Side-chain recognition between a minibinder and a TY-Chap protein

The target was a TY-Chap central domain-containing protein from Actinomadura, and the sequence used may represent a single domain of it.

Target sequence: MSRETTVAYVEKILSSYLETDELVRDEEGDIPIRRGSALYYVRVGQREPYRVEVVSSVLSGVEESYELLRELNEINSGIYGIQAYHRKGRVIFSADMLAESLQAEELERACALISGCADKYDDELQAKFGGRKTFEDAE

Starting minibinder, 69 residues: RIQDLINQYLDYKALRPDKPDVTEEEATKKVYKTIEELKKTGKVTAVKGGEVFLSPSFNFAQLLFSILQ

Here is the predicted structure of the unmutated complex.
Amino acid sequence: MSRETTVAYVEKILSSYLETDELVRDEEGDIPIRRGSALYYVRVGQREPYRVEVVSSVLSGVEESYELLRELNEINSGIYGIQAYHRKGRVIFSADMLAESLQAEELERACALISGCADKYDDELQAKFGGRKTFEDAE
Amino acid sequence: RIQDLINQYLDYKALRPDKPDVTEEEATKKVYKTIEELKKTGKVTAVKGGEVFLSPSFNFAQLLFSILQ
Repeated sequence: MSRETTVAYVEKILSSYLETDELVRDEEGDIPIRRGSALYYVRVGQREPYRVEVVSSVLSGVEESYELLRELNEINSGIYGIQAYHRKGRVIFSADMLAESLQAEELERACALISGCADKYDDELQAKFGGRKTFEDAE
Repeated sequence: RIQDLINQYLDYKALRPDKPDVTEEEATKKVYKTIEELKKTGKVTAVKGGEVFLSPSFNFAQLLFSILQ
């Protein structure tokens, strides 16, 4: 399957999942999505085997610490299908999957987990470690 | 509110480990440039006190995504 066909398939899944015809591409060619307190992108890789990545920032302005890494380890051990990590002052949730034979439900689950986990953990992590949420005046 | 858009743009751009980080100055320029273009089309009706006001047919999600391109 070509990259172009893969991108079209991913966009079709996302349009159906989000119930919209208004998907856009950002400056990098990735698909930005906002759901709840999460702003994330969906990216199709440039090289075979093509990967589909779902990536969101949960918190910024947070220093690395043993206690933070331990908390993220607990999150990783308790949730399947996403990963949580700290990078350059940000707590990031991400998921990736191979595009080959990707089922719509797999991408939909990844998107739901990313946004659901961001909502679930952003206040808790901010209370413990400080930093800034992407949407401070969340609903 | 404009500062929120700047922060949101910064956070979003920084997710990419293969791209250079965007400075706050660069993000500020991008946000204000986009707002100025949207004023020309009437989608942004006013900018006052660090806040942006939108036409009834335009919303803040559309504004944010215009900034992301």

The target's site combined strands and loops. The strands supplied nonpolar and aromatic surface, including P32, I33, L39, Y41, V55 and I92, along with the basic R34, R43, R87 and R90. One loop carried the acidic D26, E27, E28 and D30, and another carried T134, F135 and E136. The binder met this site mainly through helices 1 and 3.

The starting design served as the first template, and any variant that ranked better replaced it. All structures and binding outcomes were predicted by computer, not measured.

The first step combined N7S and L68K, and computed binding went down sharply. In the template, the binder's N7 in helix 1 lay against target R132. Its L68 in helix 3 rested on target P32 and L39 and shared a main-chain hydrogen bond with E27. The variant could not be placed reliably on the target. A charged lysine may have suited that nonpolar surface poorly, but the two effects were not separated.

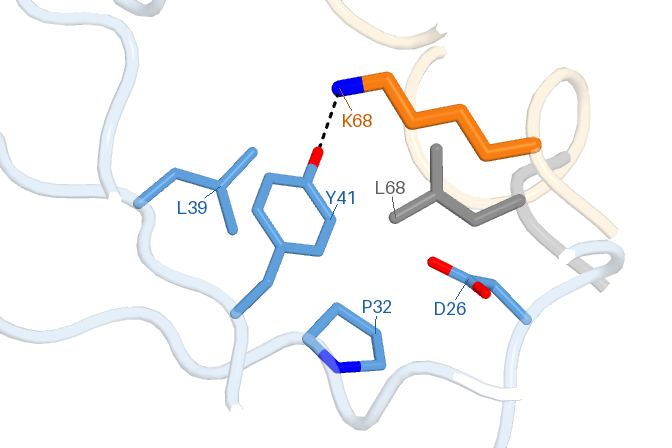
L68K is shown near target D26, P32, L39 and Y41, with the old side chain gray, the new one orange and the target's residues blue. Here and below, any dashes link polar atoms that lie close in one sampled model; the text counts only contacts that most of the models share.

L64W with L68Y was strongly disfavored by the calculation. These helix 3 leucines had made nonpolar contacts, L64 with target F135 and L68 with P32 and L39. No dependable binding mode emerged, so crowding by one or both of the larger rings remained only a possibility.

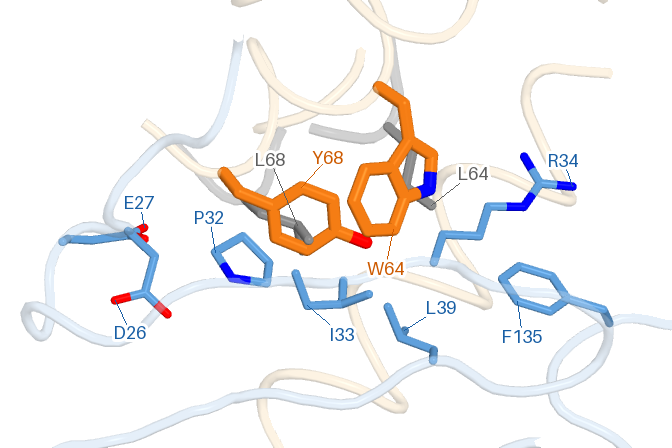
L64W and L68Y are shown with target P32, I33, L39 and F135.

The pair D4Q and F60Y ranked better and was carried forward. Neither original residue had held a steady contact with the target. Now Q4 in helix 1 grazed target T134 and E136, and Y60 in helix 3 lay against F135, although the binder's Q8 lost its packing with T134. Either mutation could have helped, by engaging this loop or, for D4Q, by removing a negative charge near E136.

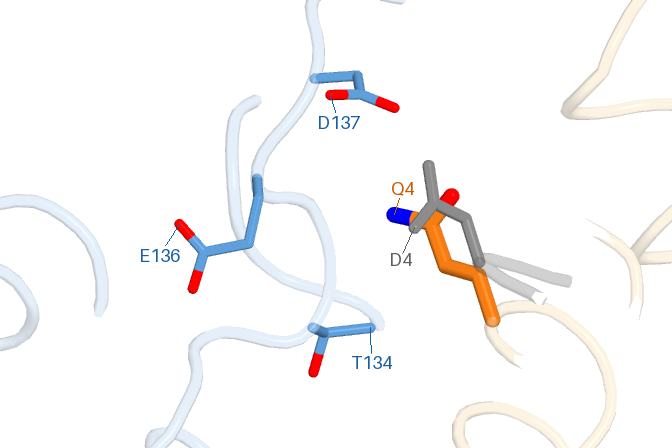
D4Q is shown beside target T134, E136 and D137.

With R1I and Y12F, the design was predicted to bind far worse. The binder's terminal R1 had no regular partner, whereas Y12 in helix 1 hydrogen-bonded to target D26 and lay against P32, L39 and Y41. The variant's placement was uncertain. Loss of the hydroxyl that served D26 was a plausible cause, though R1I could also have contributed.

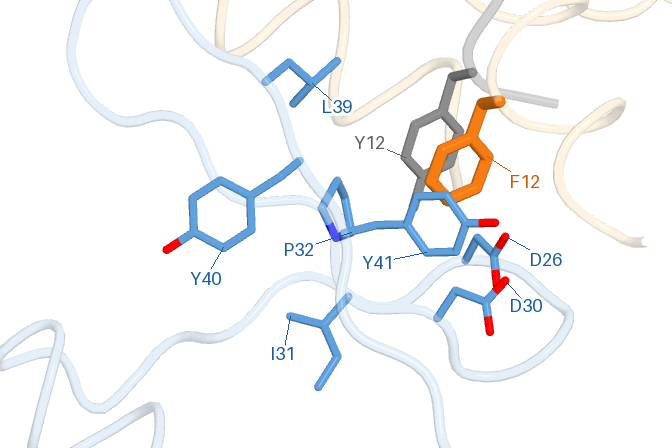
Y12F is shown among target D26, P32, L39 and Y41.

R1Y alone ranked worse. Neither arginine nor tyrosine at the binder's first position touched the target consistently, so the contacts did not explain the result.

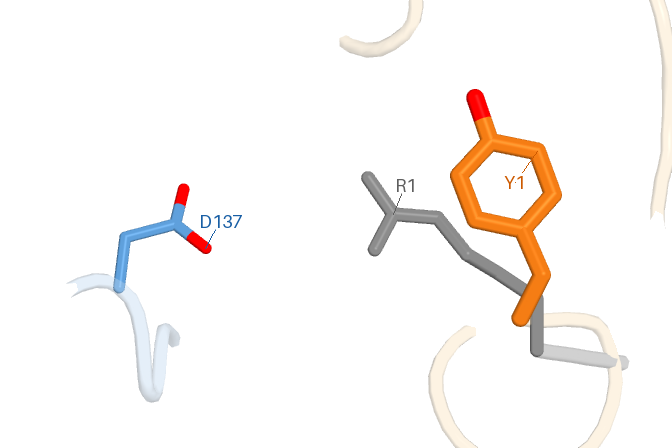
R1Y is shown with target D137.

The next step, K30Y in helix 2, was computed to be highly unfavorable. The lysine had formed a salt bridge with target E27, and the tyrosine found no lasting partner. The binder's Y9 also lost its hydrogen bond and packing with E27. Contacts gained elsewhere, including some with target T134, apparently did not make up for the loosened hold on this glutamate.

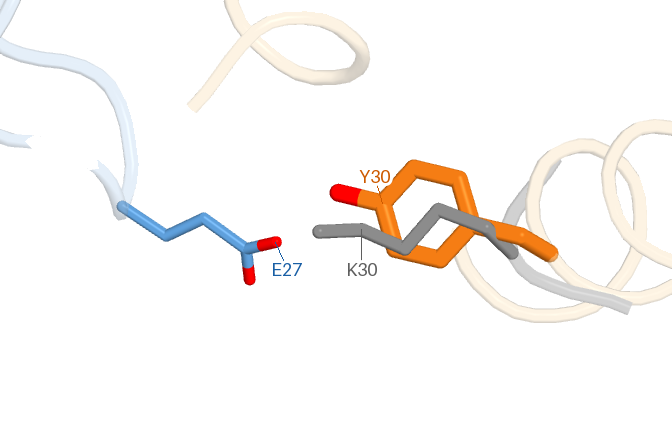
K30Y is shown next to target E27.

Computed binding went down with L64M and F65N. In helix 3, residue 64 exchanged target F135 for L39. The ring of F65 had covered target P32, I33 and L39, while the smaller, polar asparagine reached only V24. Uncovering that nonpolar patch was a likely cost, although the methionine's share was unknown.

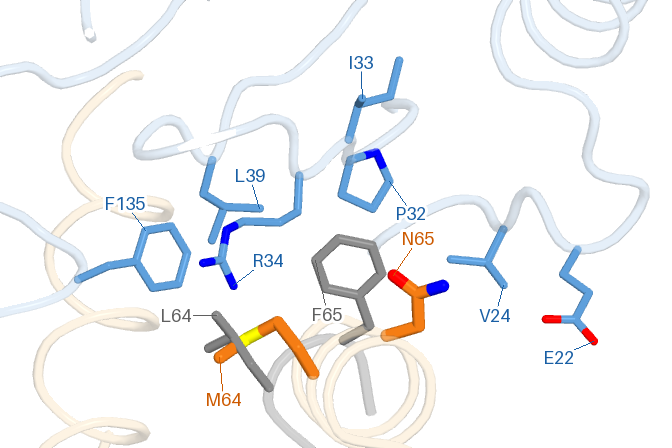
L64M and F65N are shown with target V24, P32, I33, L39 and F135.

Y12K was favored by the calculation and joined the template. The tyrosine's hydrogen bond to target D26 gave way to salt bridges with D26, E28 and D30. The lysine stayed against Y41 but gave up P32 and L39, and its charge came close to that of target R43. The binder's Q4 also gained a hydrogen bond to the backbone of target E136. Pairing a flexible, positive side chain with the acidic loop seemed to outweigh both the lost ring contacts and the nearby like charge.

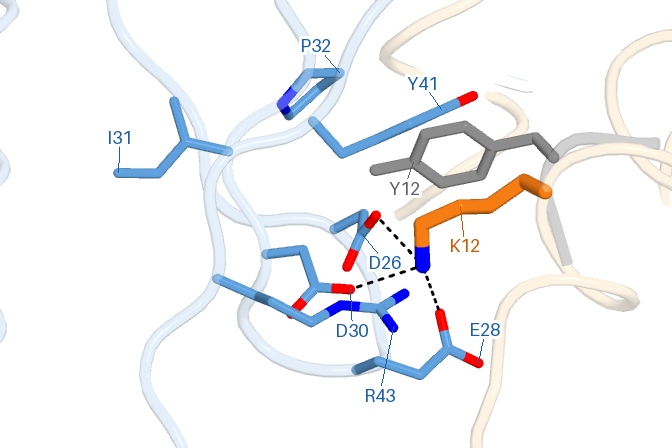
Y12K is shown among target D26, E28, D30, Y41 and R43.

At the same position, K12N was predicted to bind worse than the new template. Asparagine hydrogen-bonded to target D26 and Y41 but could not keep the lysine's salt bridges, although the binder's R16 picked up the one with D30. The comparison suggested that charge at position 12 offered more than neutral hydrogen bonding did.

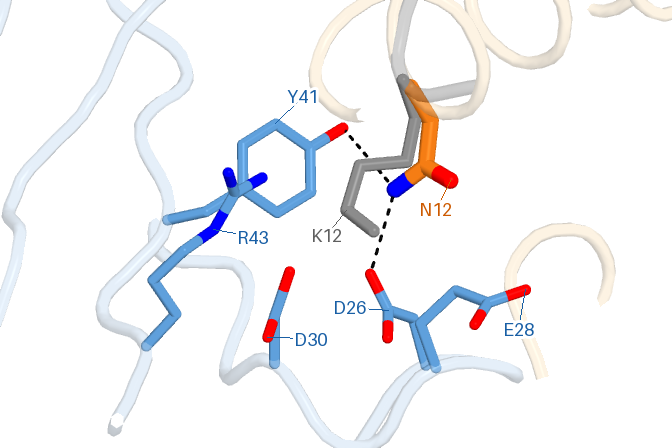
K12N is shown with target D26, E28, D30, Y41 and R43.

Q8L, in helix 1, was computed to be unfavorable. The glutamine had rested on target T134 and hydrogen-bonded to its backbone. Leucine, whose side chain cannot make that bond, touched L39 instead, while the binder's F65 lost contact with target I33 and L39. The new nonpolar contact appeared to be worth less than those it displaced.

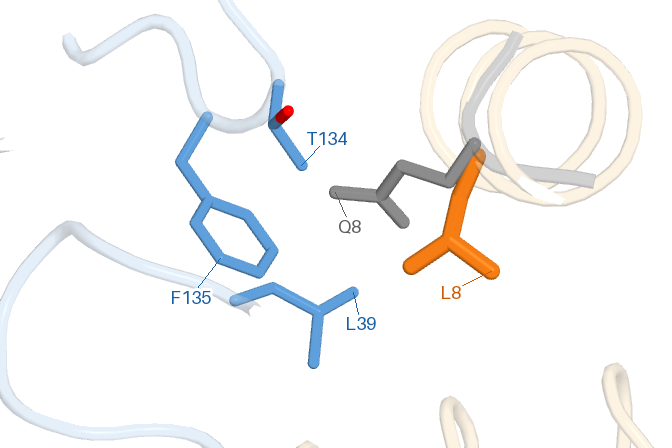
Q8L is shown near target L39, T134 and F135.

D11N together with F65L ranked far worse. In helix 1, D11 had touched target S57 and formed a salt bridge with R90, whereas asparagine made only a hydrogen bond to R90. Leucine at binder position 65 kept target V24 and P32 but fell short of I33 and L39. Both mutations were chemically modest, yet each removed interactions, and either could have driven the decline.

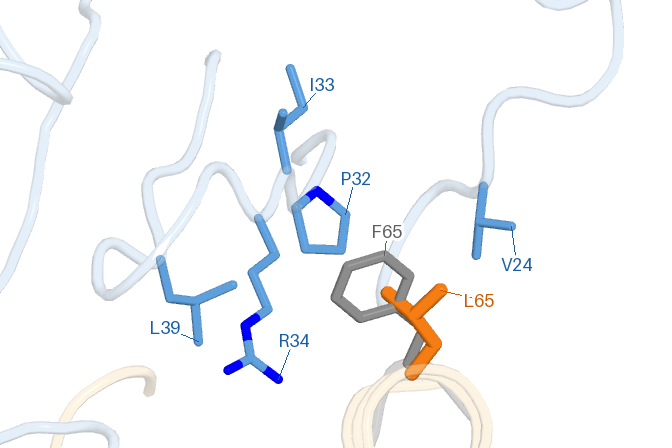
F65L is shown with target V24, P32, I33, R34 and L39.

When K30E was paired with F65Y, computed binding went down steeply. Reversing the charge at binder position 30 removed the salt bridge with target E27, and the binder's Y9 lost its hydrogen bond to that residue. Tyrosine at position 65 retained only P32 of the target's nonpolar patch, perhaps because its hydroxyl was hard to accommodate. The loss could not be apportioned between them.

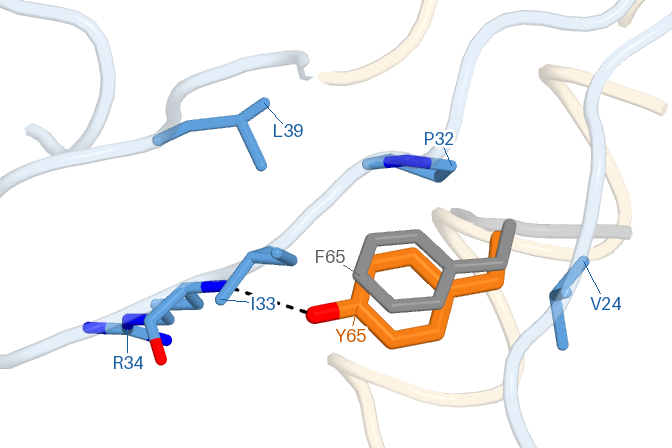
F65Y is shown beside target V24, P32, I33, R34 and L39.

A step combining K13L and L15A in helix 1 was strongly disfavored by the calculation. K13 had formed salt bridges with target E27 and E28. L15 had nestled against target Y41, V55 and I92, with its backbone hydrogen-bonded to R43. The modelled complex was too uncertain to reveal new contacts, but the missing charge and the shortened nonpolar side chain were both reasonable explanations.

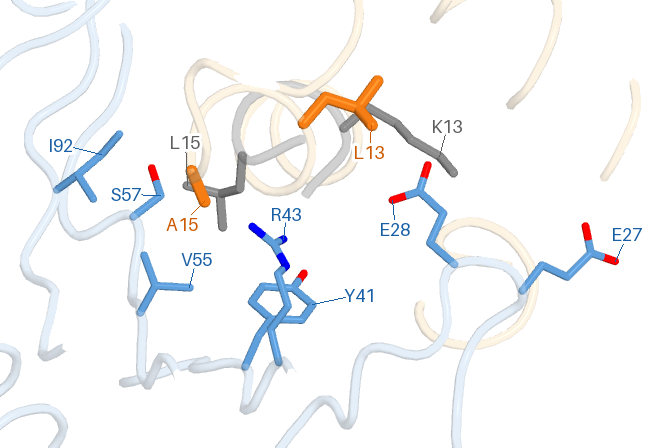
K13L and L15A are shown with target E27, E28, Y41, V55 and I92.

The variant bearing R16D and F65R was predicted to bind much worse. R16, in the loop after helix 1, had paired with target E28, while aspartate only brushed R43 and R87. Arginine at binder position 65 kept target V24 but left P32, I33 and L39, and the binder's K30 lost its salt bridge with E27. Charge pairing and nonpolar coverage thus suffered together.

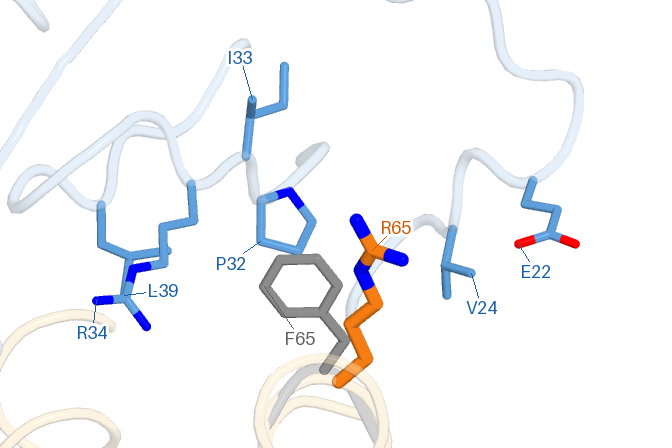
F65R is shown near target E22, V24, P32, I33, R34 and L39.

Computed binding went up with A61T, which became part of the template. The alanine in helix 3 had made no persistent contact. Threonine lay against target R34 and hydrogen-bonded to it, and the binder's Y9 regained its packing with target E27. A slightly larger side chain bearing a hydroxyl seemed to extend the interface without displacing its neighbors.

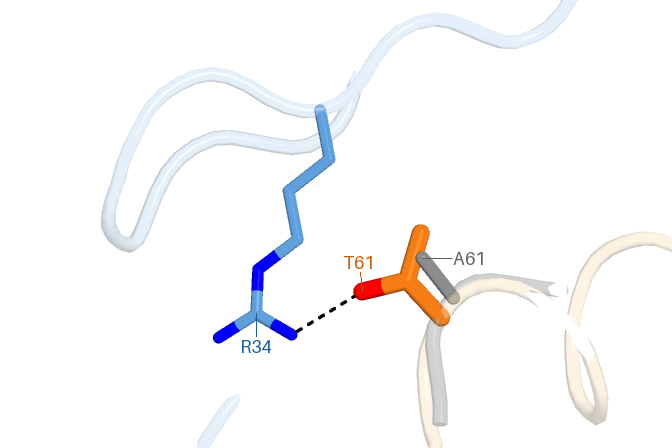
A61T is shown next to target R34.

F65Q ranked worse than that template. Glutamine touched only target V24, where phenylalanine had also covered P32, I33 and L39, and the binder's T61 lost its hold on target R34. As a lone mutation, it supported the inference that the phenyl ring suited this patch, possibly also by keeping helix 3 in position.

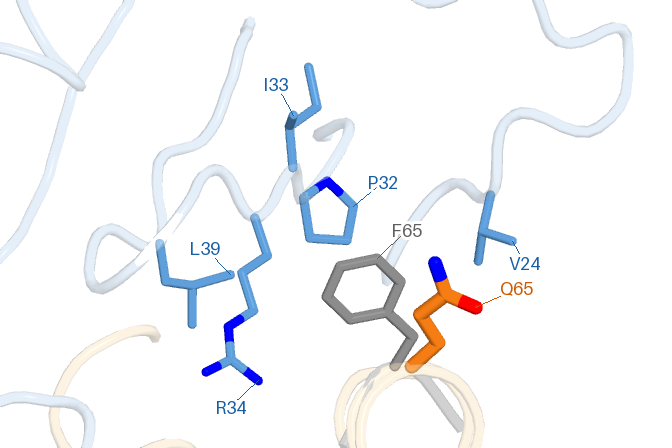
F65Q is shown among target V24, P32, I33, R34 and L39.

The best design overall carried D4Q, Y12K, F60Y and A61T. It was predicted to bind far better than the starting design, and its interface was modelled with confidence.

Final sequence: RIQQLINQYLDKKALRPDKPDVTEEEATKKVYKTIEELKKTGKVTAVKGGEVFLSPSFNYTQLLFSILQ

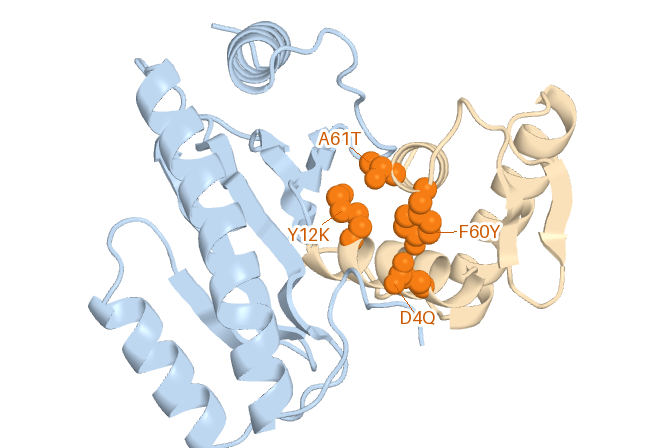
The final complex is shown with the target pale blue, the binder pale orange and the side chains that differ from the start as orange spheres.

For this target, the predictions favored positive charge facing the acidic loop. Lysine was the best residue tried at binder position 12, where it reached target D26, E28 and D30, and at position 30, where it joined the binder's Y9 in holding E27. The binder's K13 and R16 served the same loop, D11 paired with target R90, and L15 and L68 covered nonpolar strand surface, though these residues were changed only alongside others.

The predictions also favored phenylalanine at binder position 65, over target V24, P32, I33 and L39, and neutral hydrogen-bonding residues nearby: glutamine at 8 for the backbone of target T134 and threonine at 61 for R34. The binder's Q4 and Y60 were favored as a pair, beside target E136 and F135. The changes to avoid, by these calculations, were removing or reversing positive charge at the acidic loop, placing polar or charged side chains at position 65, and trading the hydrogen bond at position 8 for a nonpolar contact.